An antibody against chloroplast translation initiation factor IF-1

The starting design is an antibody Fv that sits across strands and loops of chloroplast translation initiation factor IF-1 from a flowering plant, with both chains making contact. All structures and binding changes here are computed, not measured, and reflect a model's assessment of each variant's interface.

Target: MKEQKFIHEGLITESLPNGMFRVRLDNKDVILGYVSGRIRRSFIRILPGDRVKIEVSCYDSTRGRIIYRLRNKDSND

Starting design: VH: QITLKESGPTLVKPTQTLTLTCTVSGFSLTSYHVHWIRQPPGKALEWLGVIFRNGKTAYNAAFMSRLTITKDNSKNQVVLTMNNMDPVDTATYYCARDIKGSYALDYWGQGTLVTVSS VL: DIQMTQSPSSLSASVGDRVTITCKASQHIPAFLAWYQQKPGKAPKLLIYDASSRHTGVPDRFSGSGYGTDFTFTISSLQPEDIATYFCQQTFDIPATFGQGTKLEIK

In silico complex, binder last:
């Protein structure tokens, strides 16, 4: 059965060791985030205060893959 | 204090079904995933499956056809059922809790040796 | 499935030595790697998670590093009580596979 994944938006609240991040989702859940291969290959830095799009499995909502860094001061995603 | 303890039969005949119960204390099964792992004597650890805090399950494909993991949150019990046991399934069976956001296993049960022989 | 290749399979070292064990993943697992210590007849004990974070109560002599596919576990100054088998585990994807183990002996 295919694993279904959902896209959430959230705020990076803390940088953690080894390229991990604490992410507060807009639904108020706090999860562990790791960067996607695309973000890593593009040398995009993720910092506390950034807003991100994060992919979360319907099976495990305690972690997610950061797939996009939203621009600061933008009111969109 | 966080604990997990495996219980069930220690001797099983070939073709029989193994049922093991993991009783947990010090944490809620609605907050943490619980994994099953086994270790044949003198060999590497083999990851069997997980029951997620939301009740969904995932299994190692090598065991998926004969493995079922269920839980009862109110009884603090996670149950492993493995059908059609074979002597190669002789191993110590562990249940373990993961760290939120990772499948690293921070608390393990003591393990129970299950021997499959005629 | 992600295969974990651990090396060496066994090693002997003296008290006070620096010990290094490596683990290689067959595909990218960001920093989702754990290291365990297992003594005979006992369950594994988590030492390092997320490649470099020490679990509570683990002595400073144990450390880990790595990202992607190549990971290293180090005991900076080997102690007599460190005799054990050490395992890595990828903690990224299902099944959360383990390395074959490294048996560490004190000579």
């Amino acid at each position: 059965m295919k694993e279904q994944k959902f896209i959430h938006e959230g705020l990076i609240t803390e940088s953690l060791p080894n390229g991990m991040f604490r992410v507060r989702l807009d639904n108020k859940d706090v999860i562990l985030g790791y960067v996607s291969g695309r973000i890593r290959r593009s040398f995009i830095r993720i910092l506390p205060g950034d807003r991100v799009k994060i992919e979360v499995s319907c099976y495990d909502s305690t972690r997610g893959r950061i797939i996009y860094r939203l621009r600061n001061k933008d009111s969109n995603d | 204090q966080i604990t997990l303890k495996e219980s069930g039969p220690t001797l099983v005949k070939p073709t029989q079904t193994l049922t093991l119960t993991c009783t947990v204390s010090g944490f809620s099964l609605t907050s943490y995933h619980v994994h099953w792992i086994r270790q044949p004597p003198g060999k590497a650890l083999e990851w069997l499956g997980v029951i997620f805090r939301n009740g969904k399950t995932a299994y190692n494909a090598a065991f998926m056809s004969r493995l079922t993991i269920t839980k009862d949150n109110s009884k603090n019990q996670v149950v492993l059922t493995m059908n059609n046991m074979d002597p190669v399934d002789t191993a110590t069976y562990y249940c373990a809790r993961d760290i939120k956001g990772s499948y690293a296993l921070d608390y393990w049960g003591q393990g129970t040796l299950v021997t499959v022989s005629s | 499935d992600i295969q974990m290749t651990q090396s060496p399979s066994s090693l002997s070292a003296s008290v006070g030595d620096r010990v290094t064990i490596t683990c290689k993943a067959s595909q990218h697992i960001p920093a989702f790697l754990a290291w365990y210590q297992q003594k005979p007849g006992k369950a594994p004990k988590l030492l390092i998670y997320d490649a470099s974070s020490r679990h509570t109560g683990v002595p400073d002599r144990f450390s880990g590093s790595g990202y992607g596919t190549d990971f290293t576990f180090t005991i900076s100054s080997l102690q007599p009580e460190d005799i054990a088998t050490y395992f890595c585990q990828q903690t990224f994807d299902i099944p959360a596979t383990f390395g074959q183990g490294t048996k560490l002996e004190i000579k």

Numbering runs sequentially along each chain. The heavy chain covers the target loop from C58 to T62 and reaches R63 beside it. Light-chain F32 rests against target M20, L32, Y34 and R63, while other light-chain residues meet target N18 and R40. Each round is compared with the working design, the best so far.

Round 1 tries heavy-chain H33I with light-chain H28D/I94P. Heavy-chain H33 hydrogen-bonds to target D60; the other two make no steady contact. Would this tighten or loosen the grip?

Result: Tighten it, the model predicts, and all three substitutions carry forward. Heavy-chain I33 loses the bond, but light-chain D28 meets target S36 and bonds to the G37 backbone. No single substitution can be credited.

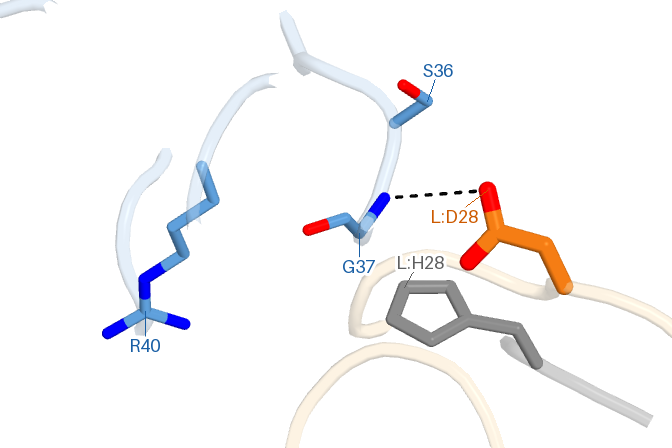
Light-chain H28D, old side chain gray and new orange, with target S36, G37 and R40 in blue. Each close-up shows one of several predicted models, with close polar atoms joined by dashes; some don't hold up in repeat predictions, and the text doesn't count them.

Round 2 combines heavy-chain G101D/S102A with light-chain F92A. Both heavy-chain residues graze target R63, while light-chain F92 lies against target Y34 and bonds through its backbone to R63. Is this an upgrade?

Result: No, it's a large predicted downgrade, with no reliable bound arrangement. Losing the aromatic ring may hurt, as may replacing a flexible glycine.

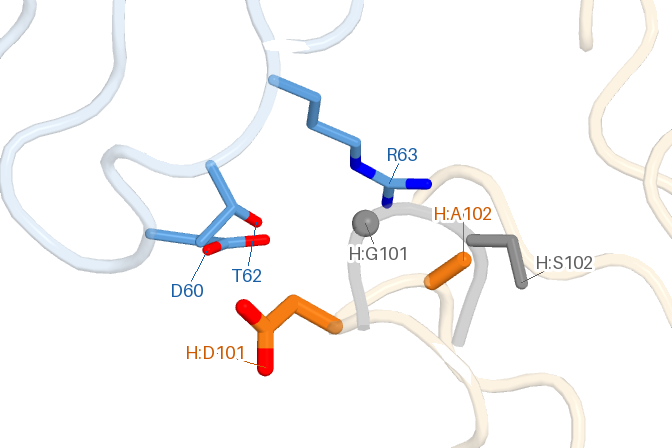
Heavy-chain G101D/S102A, overlaid on the earlier pose, with target D60, T62 and R63.

Round 3 makes heavy-chain S102I/Y103T and light-chain Y49E. Heavy-chain S102 brushes target R63, heavy-chain Y103 touches it and hydrogen-bonds to target D60, and light-chain Y49 has no steady partner. Where does this variant stand?

Result: Behind the working design in predicted binding. Heavy-chain I102 gains a backbone bond to target R63, but heavy-chain T103 loses the tyrosine's contacts, probably because threonine is too short.

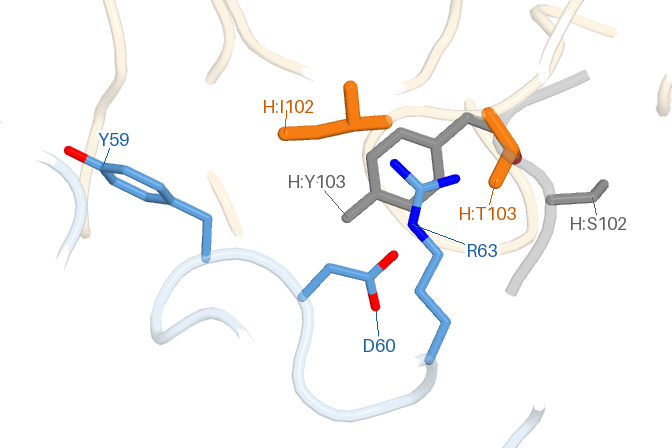
Heavy-chain S102I/Y103T with target Y59, D60 and R63.

Round 4 pairs heavy-chain S102K/Y103D, beside target D60 and R63, with light-chain D28E, where the aspartate meets target S36 and G37. Would the hold tighten or loosen?

Result: Loosen sharply, in the prediction, and the antibody cannot be placed with confidence. One plausible cause is repulsion between heavy-chain D103 and target D60.

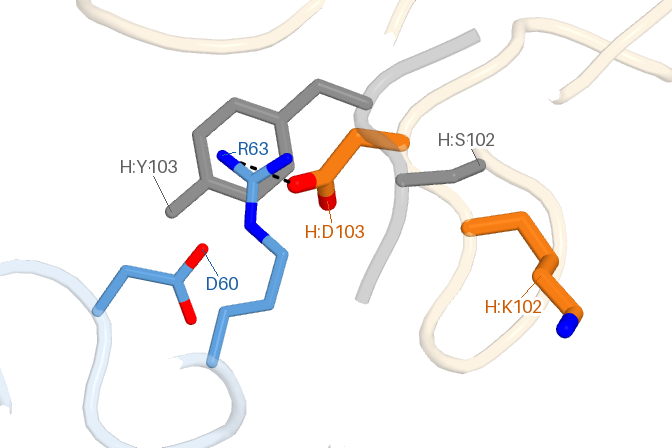
Heavy-chain S102K/Y103D with target D60 and R63.

Round 5 tests light-chain D28N/F32V/Y49R. The aspartate bonds to the target G37 backbone, the phenylalanine covers the patch around target M20 and Y34, and the tyrosine has no lasting contact. Is this an improvement?

Result: No, predicted binding falls a long way, leaving no dependable pose. Valine may be too small to span the patch, though the other substitutions could contribute.

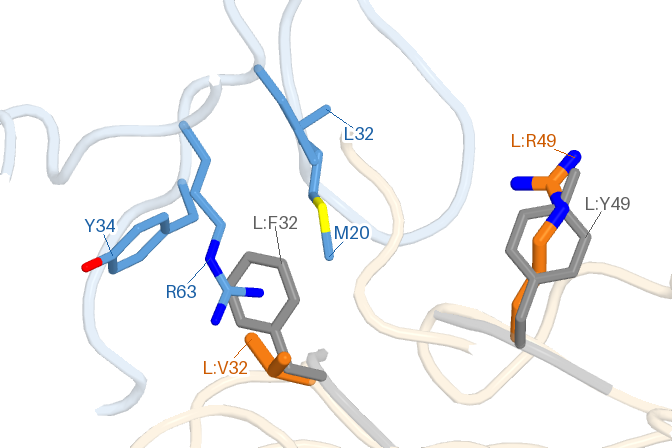
Light-chain F32V/Y49R, overlaid on the earlier pose, with target M20, L32, Y34 and R63.

Round 6 tries heavy-chain Y103R with light-chain P94Y. The old tyrosine contacts target D60 and R63, while the proline touches nothing consistently. How does this variant compare?

Result: It moves ahead in predicted binding and becomes the working design. Heavy-chain R103 forms a salt bridge with target D60, and the backbone of heavy-chain G101 and S102 gains hydrogen bonds to target R63, the glycine also bonding to target T62. These gains plausibly outweigh placing arginine near the like charge of target R63. Light-chain Y94 makes no steady contact, but an indirect contribution remains possible.

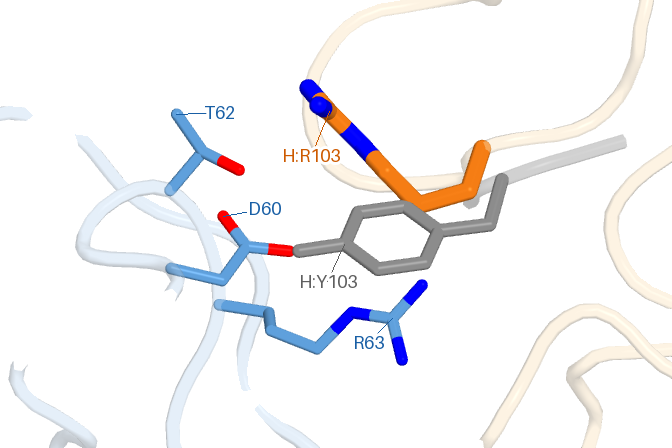
Heavy-chain Y103R with target D60, T62 and R63.

Round 7 makes light-chain S53T/F92L. The serine skims target N18, and the phenylalanine lies on target Y34 with its backbone bonded to R63. Would this strengthen or weaken the grip?

Result: Weaken it greatly, according to the model, which finds no convincing placement. Leucine is still hydrophobic, so target Y34 may prefer a flat ring, although the threonine's effect cannot be separated.

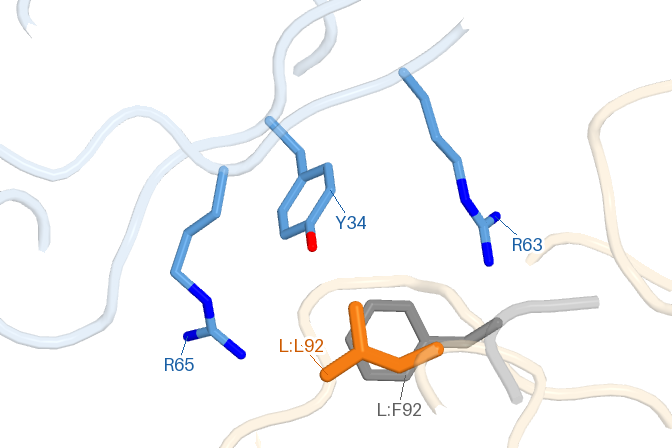
Light-chain F92L with target Y34, R63 and R65.

Round 8 tests light-chain F32D alone, replacing the ring that rests on target M20, L32, Y34 and R63. Is it an upgrade?

Result: No, it's a steep predicted downgrade, without a trustworthy complex. Aspartate could in principle pair with target R63, but it likely leaves a charge against a mostly nonpolar patch that it cannot fill.

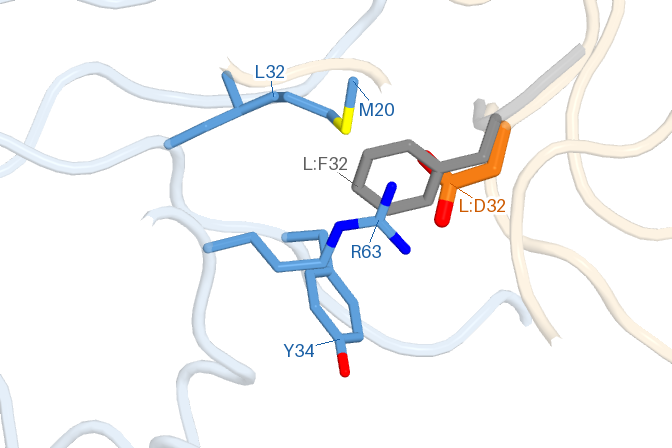
Light-chain F32D, overlaid on the earlier pose, with target M20, L32, Y34 and R63.

Round 9 tries light-chain P30Q, where the proline leans on target Y34. Where does this variant stand?

Result: About level in predicted binding, so the proline stays. Glutamine keeps the contact and bonds to the target V35 backbone, while light-chain D28 loses its bond to target G37. Gains and losses across the interface may roughly cancel.

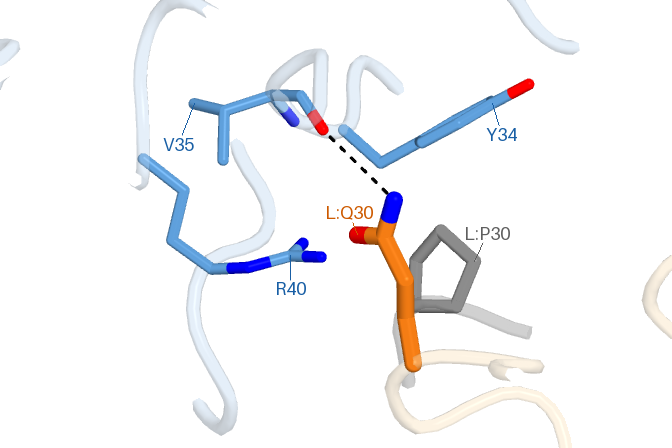
Light-chain P30Q with target Y34, V35 and R40.

Round 10 combines heavy-chain S102R with light-chain F32E. The serine's backbone bonds to target R63, and the phenylalanine covers the neighboring nonpolar patch. Would the grip tighten or loosen?

Result: Loosen considerably, the model predicts, with no settled binding mode. This fits the patch disfavoring an acid, as in round 8, though another arginine near target R63 could also hurt.

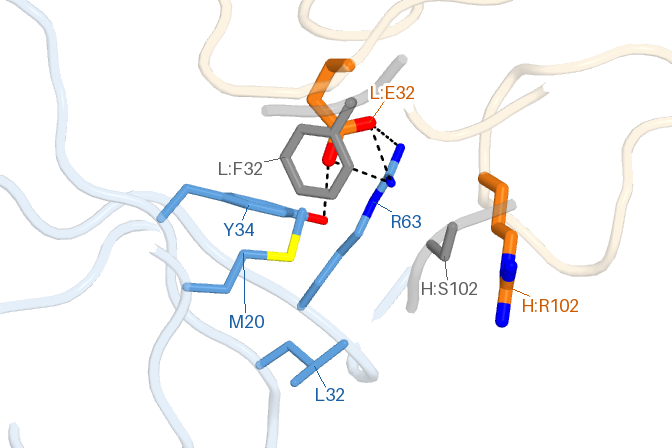
Light-chain F32E and heavy-chain S102R with target M20, L32, Y34 and R63.

Round 11 makes heavy-chain S102G, removing the side chain from a residue whose backbone bonds to target R63. Is this a step up?

Result: No, it's a step down in predicted binding. Glycine only grazes target R63, and heavy-chain R103 loses its salt bridge to target D60. The added flexibility probably lets the loop drift from its binding shape.

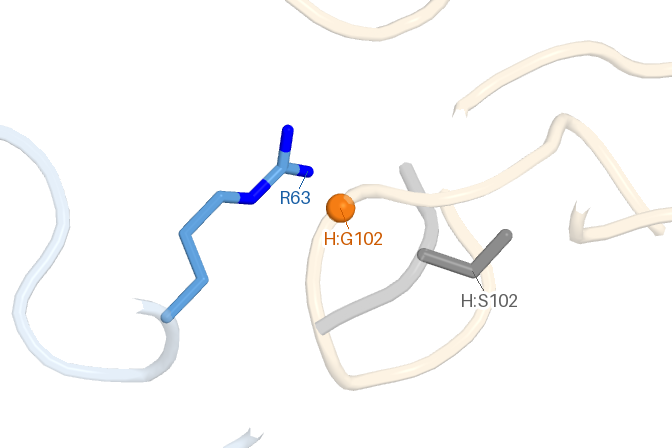
Heavy-chain S102G with target R63, the old binder overlaid on the new pose.

Round 12 tests heavy-chain I33H, restoring the starting residue where isoleucine has no steady contact. How does it rank against the working design?

Result: Ahead in predicted binding, and it is kept. Histidine nestles against target D60 and hydrogen-bonds to it, which isoleucine's side chain cannot do. Heavy-chain F52, R53 and N54 also regain contacts with target D60, S61 and C58 respectively, suggesting that the target loop seats better.

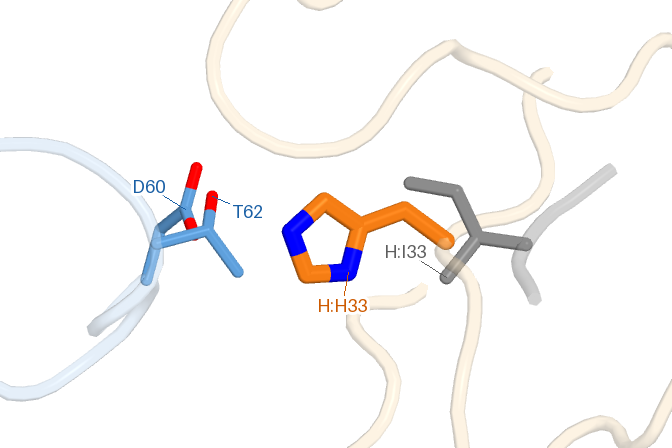
Heavy-chain I33H with target D60 and T62.

Round 13 tries heavy-chain F52D/R53Y. The phenylalanine presses against target Y59 and D60, and the arginine hydrogen-bonds to target S61. Would this firm up or relax the hold?

Result: Relax it, by the model's estimate. Neither new residue keeps a steady contact, and heavy-chain H33 and N54 lose their hydrogen bonds too. Trading a ring and a positive charge for an acid and a tyrosine probably suits the surroundings of target D60 poorly.

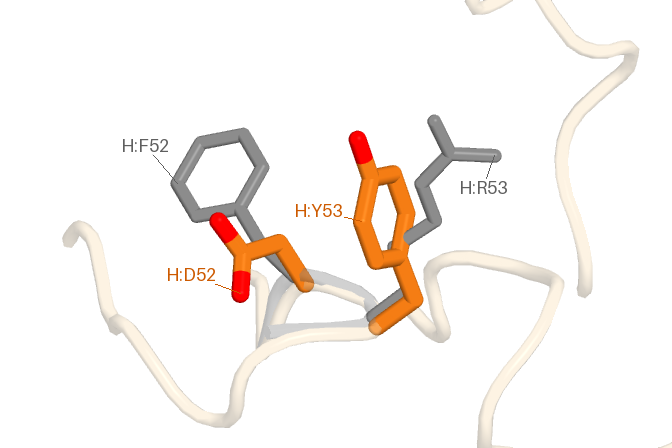
Heavy-chain F52D/R53Y, the old binder overlaid on the new pose.

Round 14 makes light-chain D28H, returning to the starting residue where aspartate bonds to the target G37 backbone. Is it an upgrade?

Result: Yes, it's a predicted upgrade, and it joins the working design. Histidine makes no steady contact, and heavy-chain R103 loses some packing against target D60, so the contacts do not explain the gain.

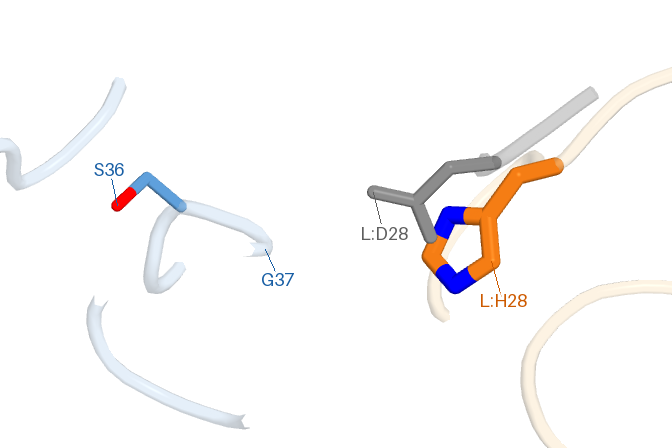
Light-chain D28H with target S36 and G37.

Round 15 tries heavy-chain S102G on this updated design, where the serine's backbone still bonds to target R63. Where does the variant stand?

Result: Far behind in predicted binding, with no clear docking position. The direction matches round 11, again suggesting that glycine leaves this loop too mobile.

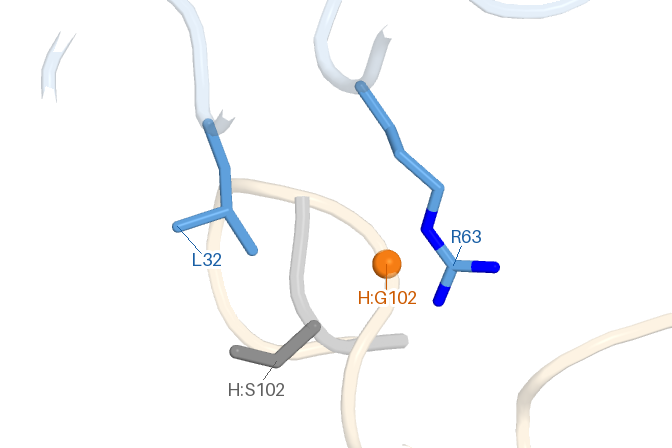
Heavy-chain S102G, overlaid on the earlier pose, with target L32 and R63.

Round 16 pairs heavy-chain H33S with light-chain T91E. The histidine bonds to target D60, and the threonine's backbone to target R63. Would this tighten or loosen the grip?

Result: Loosen it severely, the model predicts, and the pose becomes uncertain. Serine may fall short of target D60, and glutamate may disturb the backbone that holds target R63, despite their opposite charges.

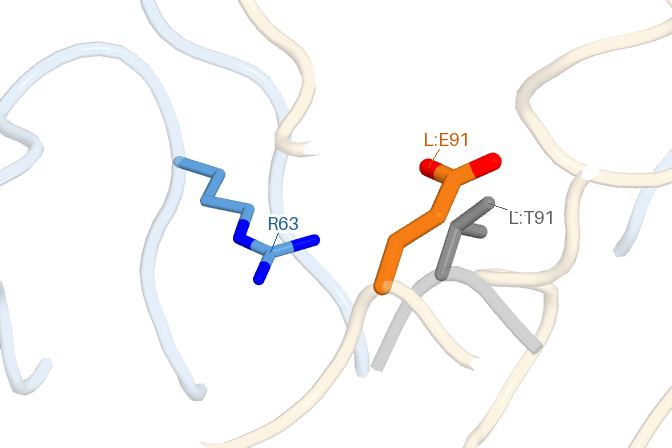
Light-chain T91E with target R63.

The best design overall comes from round 14, with a confidently modelled interface and far better predicted binding than the start. It differs from the start only by heavy-chain Y103R and light-chain I94Y.

Final design: VH: QITLKESGPTLVKPTQTLTLTCTVSGFSLTSYHVHWIRQPPGKALEWLGVIFRNGKTAYNAAFMSRLTITKDNSKNQVVLTMNNMDPVDTATYYCARDIKGSRALDYWGQGTLVTVSS VL: DIQMTQSPSSLSASVGDRVTITCKASQHIPAFLAWYQQKPGKAPKLLIYDASSRHTGVPDRFSGSGYGTDFTFTISSLQPEDIATYFCQQTFDYPATFGQGTKLEIK

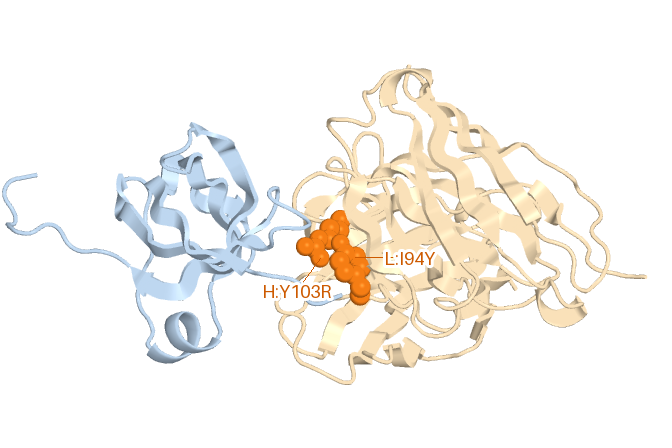
The final complex, target pale blue and binder pale orange, with heavy-chain Y103R and light-chain I94Y as orange spheres.

Around target D60, the predictions favor hydrogen-bond donors and positive charge: histidine at heavy-chain 33 and arginine at heavy-chain 103, the latter tested only alongside light-chain Y94. Heavy-chain F52 and R53 add a ring against target Y59 and a bond to target S61. Over target M20, L32 and Y34, the favored cover is aromatic, clearly at light-chain 32 and probably at light-chain 92. Target R63 is held largely by the backbone of heavy-chain 101 and 102 and light-chain 91 and 92, so loop shape appears to matter there.

The predictions argue against glycine at heavy-chain 102 and an acid at light-chain 32. Less certainly, since those substitutions came in groups, they also disfavor acids near target D60 and smaller replacements for the interface rings. At the edge, light-chain 30 accepts proline or glutamine, and light-chain 28 does better with histidine than with a hydrogen-bonding aspartate, so an extra contact alone is no reason to expect tighter binding.